A nanobody against a Synechococcales ferredoxin

A phenylalanine sat on a loop of the target, offering a flat, nonpolar face close to helices bearing isoleucines and lysines. The target was a ferredoxin from Synechococcales, possibly one domain of it, and the binder was a nanobody.

Target: MGKEIHKHLLLCATPTKQKCFKSNEGQKTWESLKKTLKKFENDPSTKNFHILRSKADCLRICKNGPILLVWPDGIWYEKVSPEKISEIFTSHIIKGKPIEKWIFKKTPFLNSPRYS

Starting nanobody: QVQLVESGGGLVQAGGSLRLSCAVSGRLLYAYIVGWFRQAPGKEREFVATIDWDDGDTLYADSVKGRFTISRDTAKNMVFLQMNSLKIEDTALYYCAVRVFAGGFYNVSERYYAYWGQGTQVTVSS

Computed backbone of the complex, before any changes:
């Protein structure tokens, strides 16, 4: 096993209700994410690191989908598209620079200097 | 596949200047962040400076701010470290390295750098 898991990307891609976005946009975005991560996993420079992905029917955000959550960062992106997946991956995941204009919510895990 | 070749090291008097170069070759899909590290004898390797290949964003260790400047030439696949106002404590083996892992931009831990050059020696004399 030996691989370090760095991020977990959760995409609201197949909503059971279509209130958030049009019917096939989530699936297109999911395919883009899979392709992006497969390319990452196949590069020799990344062999010791792992990025997980999950497809979800609902992440309880019922507007401005597709929604992408980057865990453990607690960064939520809205209106994600195949093109935005590529940019988010390069800027946020690889470079460590979240794309602020596409973030609609931040929910970091609780950190306290007193209890760390 | 990926090779980093530093050059430009040497002996210089305190107060002087030196310019280091790093040639980056090979195919890396995720080589967006390039940095300089240094290691003085008997000390841990420490961060010096880093640059984002695409937009030119930079970050410097406090000990070199105002004296060192990192830059890049994307057409020539080169990264440079201009070192001014050199001090005896700047004596070290200087390494060029490529970051290939996600992390906060401000996290300068060497653990995020996967490819390293052999280093170039900088010696500052009084």
């Amino acid at each position: 096993m030996g691989k370090e898991i760095h991020k977990h990307l959760l995409l609201c891609a197949t909503p059971t209700k279509q209130k958030c976005f049009k019917s096939n946009e989530g699936q297109k975005t999911w395919e883009s994410l899979k392709k992006t991560l497969k390319k990452f996993e196949n590069d020799p420079s990344t062999k010791n690191f792992h990025i997980l992905r999950s497809k979800a029917d609902c992440l309880r955000i019922c507007k401005n989908g597709p929604i992408l959550l980057v865990w453990p960062d607690g960064i939520w992106y809205e209106k994600v598209s195949p093109e935005k997946i590529s940019e988010i991956f390069t800027s946020h995941i690889i470079k460590g620079k979240p794309i602020e204009k596409w973030i609609f919510k931040k929910t970091p895990f609780l950190n306290s200097p007193r209890y760390s | 596949q990926v090779q980093l070749v530093e050059s430009g090291g040497g002996l210089v008097q305190a107060g002087g200047s030196l310019r280091l170069s790093c040639a980056v070759s090979g195919r890396l899909l995720y080589a967006y962040i390039v940095g300089w590290f240094r290691q003085a004898p008997g000390k841990e390797r420490e961060f010096v400076a880093t640059i984002d290949w695409d937009d030119g964003d930079t970050l410097y260790a406090d000990s070199v701010k105002g004296r060192f400047t990192i830059s890049r030439d994307t057409a020539k696949n080169m990264v440079f470290l201009q070192m001014n106002s050199l001090k005896i404590e700047d004596t070290a083996l200087y390494y060029c390295a490529v970051r290939v892992f996600a992390g906060g931009f401000y996290n300068v831990s060497e653990r995020y750098y996967a490819y390293w050059g052999q280093g170039t020696q900088v010696t500052v004399s009084s």

All structures and outcomes here were computed, and none was measured. Numbering ran sequentially along each chain, without an antibody scheme. Each mutant was made from, and compared with, the best design so far, called the incumbent.

At the start, the nanobody's Phe101 in CDR3 lay against that phenylalanine, Phe49. Tyr30 in CDR1 rested on the target's helices, and aspartates in CDR2 paired with the target's Lys95 and Lys97.

The first mutant combined L28P, Y30A, D54Q and Y115H, and was expected to hurt binding. Tyr30 had hydrogen-bonded to the backbone of the target's Phe40 and packed against Phe40, Asp43, Phe89 and Ile94, which alanine is too short to do. Glutamine also removed the charge that had paired Asp54 with the target's Lys95. No reliable complex emerged, so these explanations were only inferences.

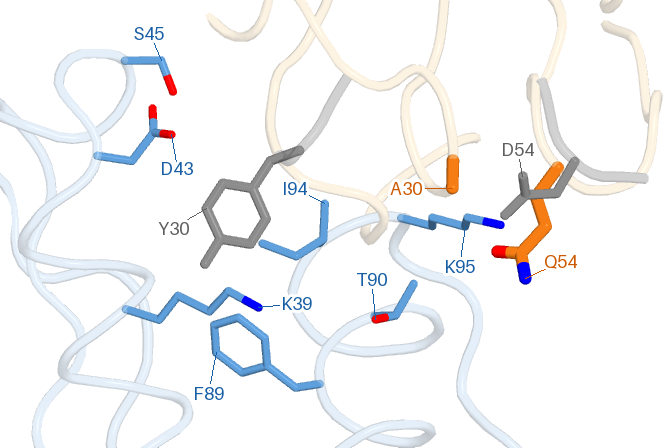
Y30A and D54Q laid onto the earlier pose near the target's Asp43, Ile94 and Lys95, with old side chains gray, new ones orange and target residues blue. Here and below, any dashes link polar atoms that lie close in one sampled model; the text follows the consensus of the predictions, so the two can differ.

L28I, Y32S, G104D and Y112M together were also expected to hurt. Tyr32 in CDR1 had covered the target's Thr90, Ile94 and Lys95, while the other replaced residues only grazed the target. The new pose was uncertain, but trading that ring for a small serine was a plausible cost.

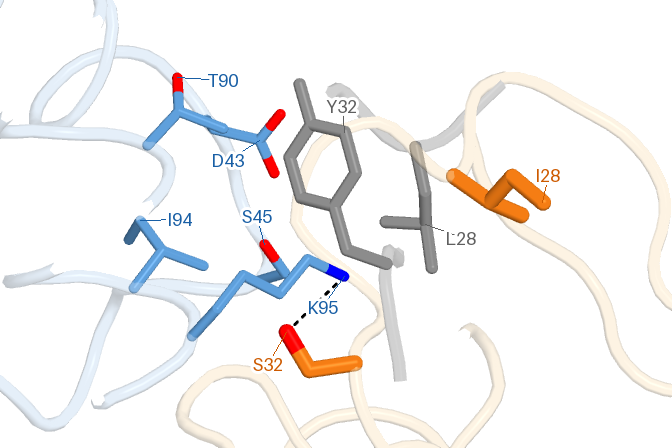
Y32S and L28I with the target's Asp43, Ser45, Thr90, Ile94 and Lys95.

Pairing Y30S with D57R was expected to weaken binding. Serine kept a hydroxyl but lacked tyrosine's reach and ring, and arginine put a positive charge where CDR2's Asp57 had paired with the target's Lys97. Either could explain why the nanobody found no clear placement.

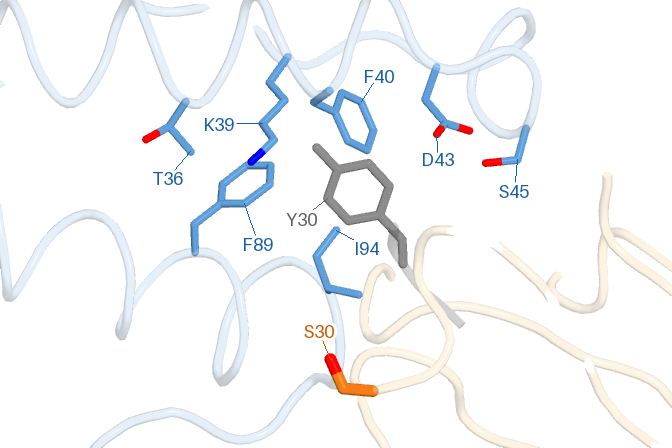
Y30S laid onto the earlier pose near the target's Phe40, Phe89 and Ile94.

The mutant carrying D55W and A102Y was expected to hurt as well. Asp55 had formed a salt bridge with the target's Lys97, which tryptophan cannot do. Ala102 in CDR3 had touched the target's Ile94 and bonded through its backbone to His6, and a ring may have fitted poorly there. The modelled complex was too uncertain to tell.

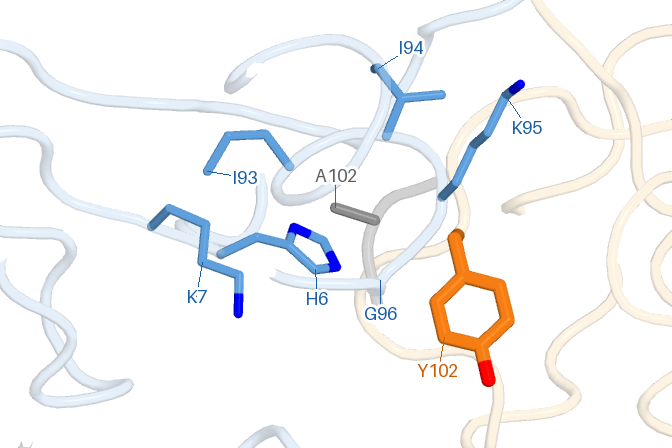
A102Y near the target's His6, Lys7, Ile93 and Ile94.

With Y30W, D54H, F101Y and A102W, the expected effect was again harmful. Every side chain grew, including those resting on the target's Phe40, Phe49 and Ile94, and Asp54's charge beside the target's Lys95 disappeared. Crowding was a reasonable guess, with no dependable pose to test it.

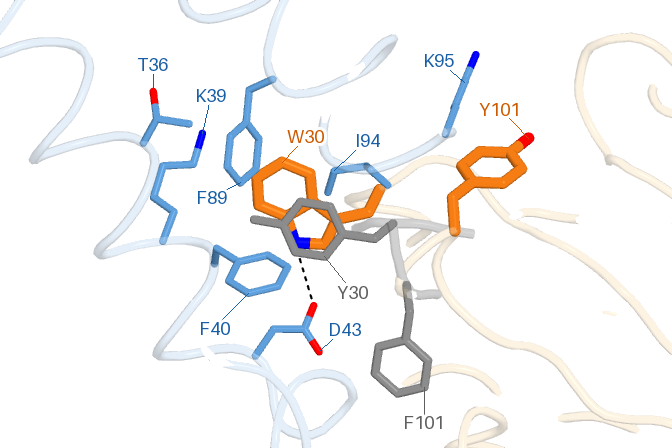
Y30W and F101Y, with the target's Phe40, Phe89, Ile94 and Lys95.

A102L with R111L was expected to hurt. Leucine added bulk beside the target's Ile94, and the loss of Arg111 removed a CDR3 salt bridge to the target's Glu4. The binding mode became unclear, and neither substitution could be singled out.

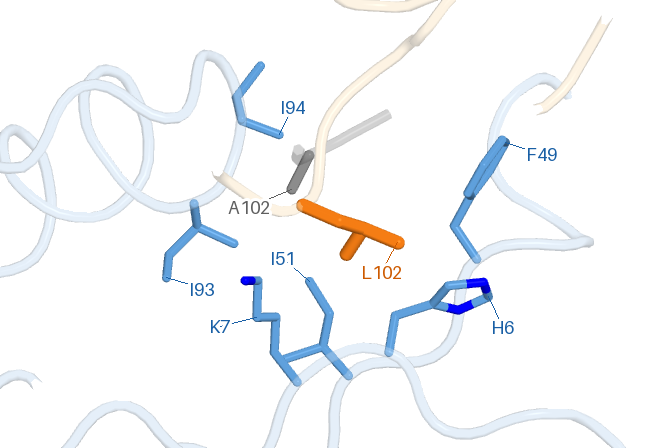
A102L among the target's His6, Lys7, Phe49, Ile51 and Ile94.

Y30W and V100N were likewise expected to impair binding. Tryptophan is aromatic but lacks the hydroxyl of Tyr30, the likely partner of the target's Phe40 backbone. Asparagine made a nonpolar CDR3 contact with the target's Ser45 polar. No trustworthy pose showed which mattered.

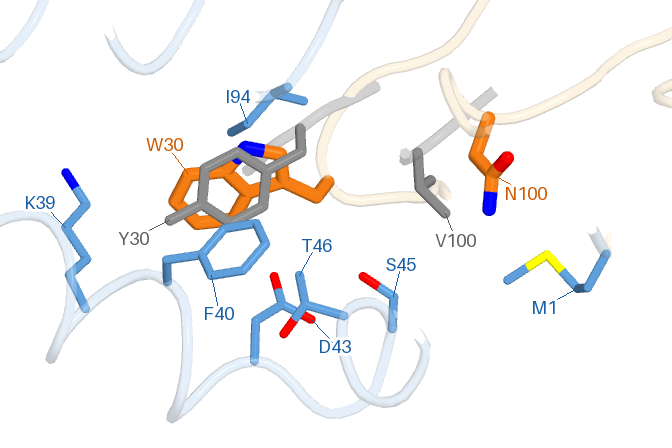
Y30W and V100N near the target's Phe40, Asp43, Ser45 and Thr46.

The combination of R99W and Y115M was expected to hurt. At the two ends of CDR3, Arg99 had only brushed the target's Lys95, and Tyr115 had leaned on its Ser45. Such modest contacts did little to explain why the complex could no longer be placed.

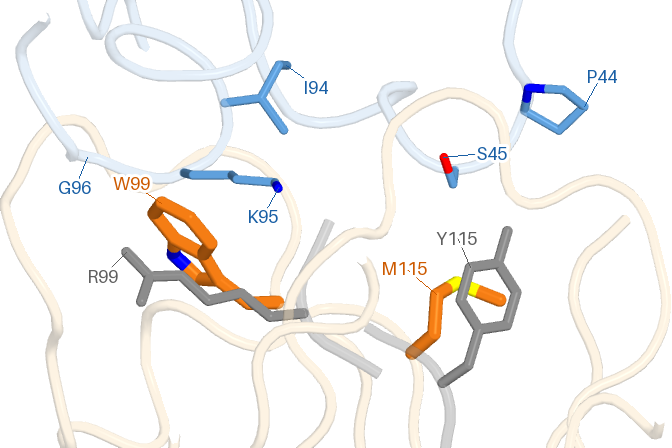
R99W and Y115M near the target's Pro44, Ser45 and Lys95.

N107G with R111Q was expected to help, and this mutant became the incumbent. Gln111 gave up the salt bridge to the target's Glu4 and hydrogen-bonded to the backbone of its Ser116. Position 107 had no lasting contact before or after, though glycine may have let CDR3 settle differently. Arg99 gained a hydrogen bond to the target's Lys95 backbone, Val100 reached its Thr46, and Phe101 its Ile93. Meanwhile Tyr30 left the target's Phe89, and Phe105 left its Lys97.

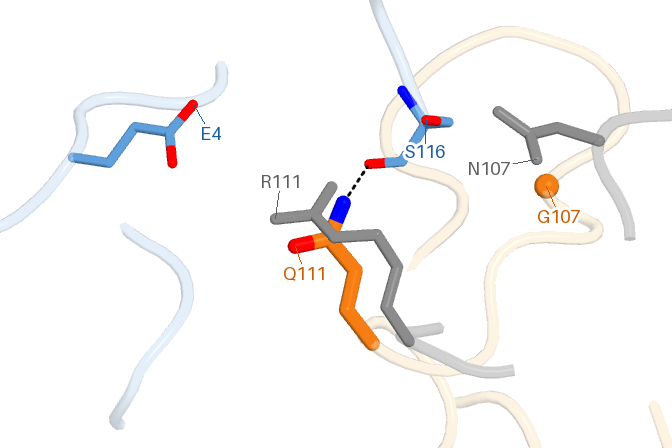
R111Q and N107G with the target's Glu4 and Ser116.

F101K and A102I were expected to help greatly, and both were carried forward. In the incumbent, Phe101 had occupied a largely nonpolar patch formed by the target's His6, Lys7, Phe40, Phe49, Ile51 and Ile93. Now the pose shifted, and Ile102 packed against Lys7, Phe40 and Phe49. Lys101 lay along the target's Lys95 and hydrogen-bonded to its backbone.

Gly103 took over Ala102's backbone bonds to the target's Ile93 and Ile94, as though the loop had slid along by one residue. Ala31 gained contact with the target's Lys95 and Arg99 with its Phe49, while Leu29 and Tyr32 lost their helix packing. The substitutions probably worked together, with a branched hydrocarbon taking the patch and lysine moving to its polar edge.

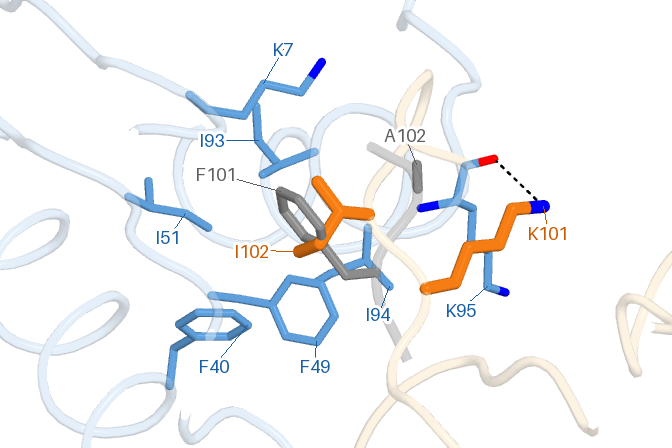
A102I and F101K with the target's Lys7, Phe40, Phe49, Ile94 and Lys95.

I102L with G103V was expected to hurt badly. Leucine matches isoleucine in size but branches differently, so it may have fitted the target's Phe40 and Phe49 less well. Valine added a side chain where Gly103 had brought its backbone close to the target's Lys7, Ile93 and Ile94. No reliable pose remained.

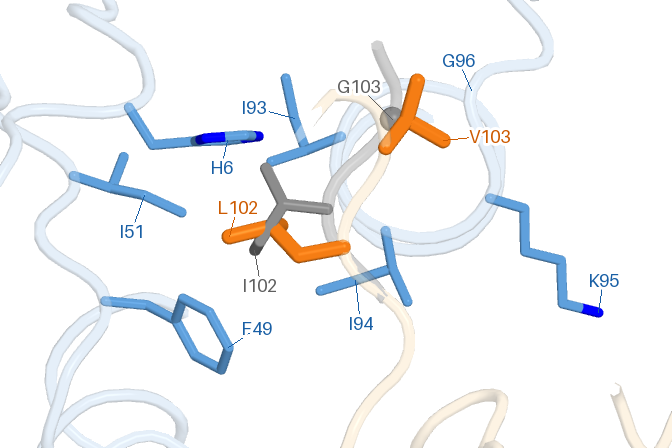
I102L and G103V near the target's Phe49, Ile51, Ile93 and Ile94.

R99W, V100H, I102V and F105R were together expected to do severe harm. Each replaced CDR3 residue had packed against the target's Phe49, and Phe105 had also covered its Glu4 and His6. Rebuilding so much of the ring's surroundings probably explained the loss of a clear pose.

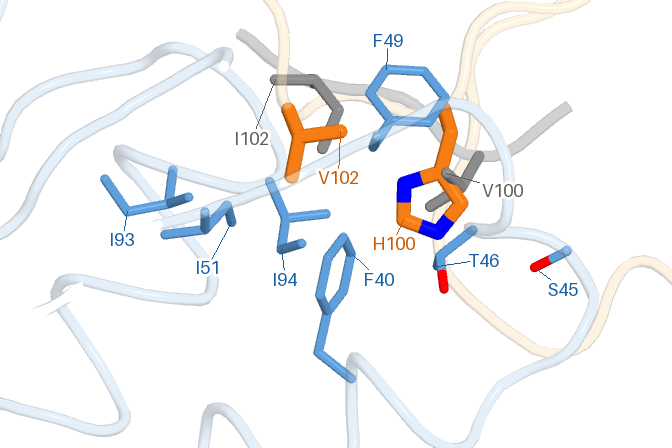
I102V and V100H near the target's Phe40, Thr46 and Phe49.

For F105T and Q111M, the expected damage was large. Thr105 made no lasting contact where phenylalanine had spanned the target's Glu4, His6 and Phe49. Met111 lost Gln111's packing on the target's Met1 but kept its backbone bond to Asn48, a bond that needs no particular side chain. The missing ring was therefore the likelier cause.

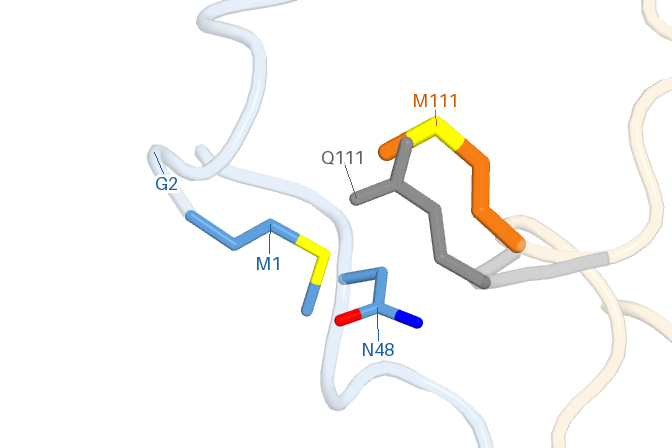
Q111M with the target's Met1, Gly2 and Asn48.

The mutant with L29Y, D54N, K101R and F105L was expected to hurt substantially. Leu29 and Asp54 by now hardly met the target, which directed suspicion to CDR3. Arginine kept Lys101's charge but changed its shape beside the target's Lys95, and leucine offered the target's His6 and Phe49 no aromatic face. The new pose was unresolved.

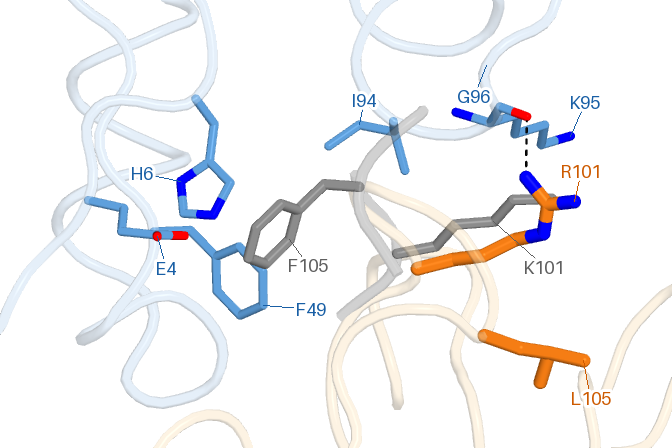
K101R and F105L near the target's Glu4, His6, Phe49 and Lys95.

Y30R, R99K, I102N and G103L were also expected to hurt greatly, and gave no credible complex. Arginine displaced the ring on the target's Phe40 and Ile94, and lysine altered a contact with its Phe49. Asparagine brought a polar amide to the nonpolar patch, and leucine may have obstructed the backbone bonds made by Gly103.

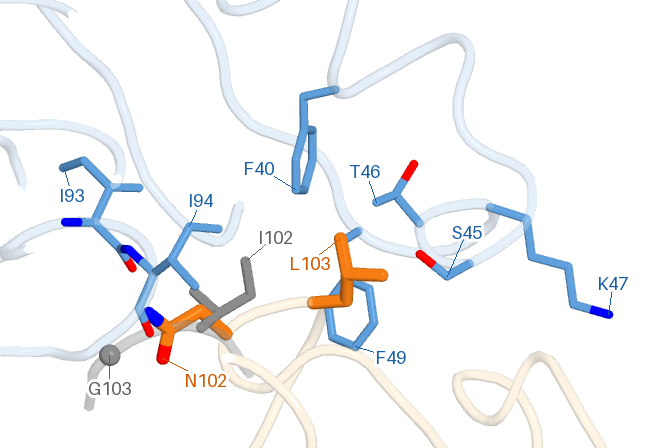
I102N and G103L laid onto the earlier pose near the target's Phe40, Phe49, Ile93 and Ile94.

L29F, Q111E, Y112T and Y113W were expected to cause a large loss. Tyr112 in CDR3 had packed against the target's Met1 and Phe49 and hydrogen-bonded to its Glu4, a span beyond threonine's reach. Glu111 may also have been repelled by that glutamate. Leu29 and Tyr113 had contributed little contact, but without a settled pose they could not be excluded.

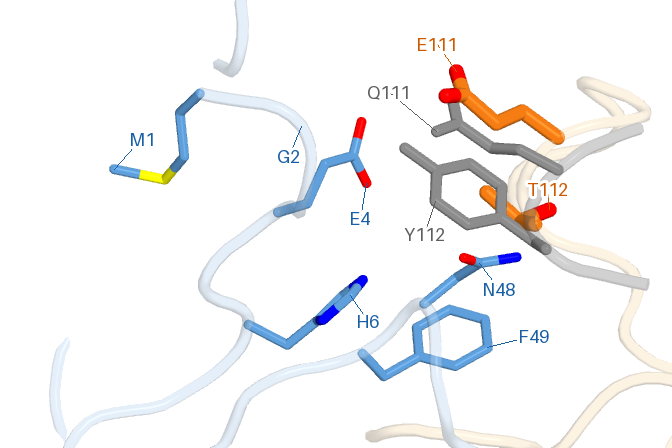
Y112T and Q111E near the target's Met1, Glu4, Asn48 and Phe49.

L29T, F105W, Y106S and Q111R were expected to help, and this mutant replaced the incumbent. Thr29 hydrogen-bonded to the target's Asp43, which leucine had only grazed. Trp105 kept the packing on the target's Glu4, His6 and Phe49 and added a hydrogen bond to Glu4, presumably through its ring NH. Arg111 left the target's Met1 but retained the backbone bond to its Asn48, which Tyr112 now also touched. Position 106 stayed without lasting contact. The new hydrogen bonds were plausible contributors, though neither was tested alone.

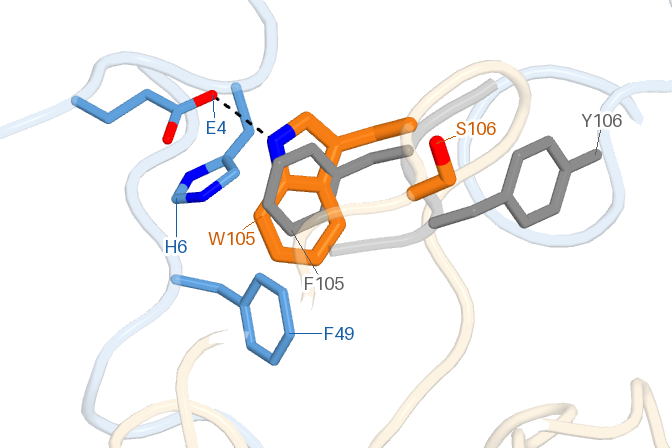
F105W and Y106S with the target's Glu4, His6 and Phe49.

That mutant was the best overall, with a confidently modelled interface and far better predicted binding than the start. It carried L29T, F101K, A102I, F105W, Y106S and N107G, with position 111 back at arginine.

Final nanobody: QVQLVESGGGLVQAGGSLRLSCAVSGRLTYAYIVGWFRQAPGKEREFVATIDWDDGDTLYADSVKGRFTISRDTAKNMVFLQMNSLKIEDTALYYCAVRVKIGGWSGVSERYYAYWGQGTQVTVSS

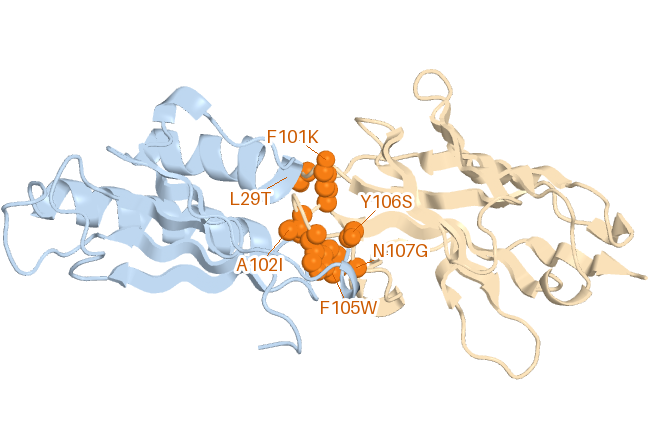
The whole final complex, with the target pale blue, the binder pale orange and side chains that differ from the start as orange spheres.

Because substitutions always came in groups, the preferences at single positions remained inferences. The predictions favored a CDR3 wrapped around the target's Phe49, using Arg99, Val100, a branched nonpolar Ile102, and aromatic side chains at 105 and 112 able to hydrogen-bond to the target's Glu4. They favored Gly103 for backbone pairing with the target's Ile93 and Ile94, and Lys101 along its Lys95. In CDR1 they favored Tyr30 against the target's Phe40 and Ile94, and a small hydroxyl side chain at 29 facing its Asp43. The starting CDR2 salt bridges were absent from the final interface.

The predictions argued against replacing Tyr30, adding a side chain at 103, or removing the rings at 105 and 112. Once Ile102 was in place, even mutants carrying its close relatives leucine or valine were expected to bind much less well.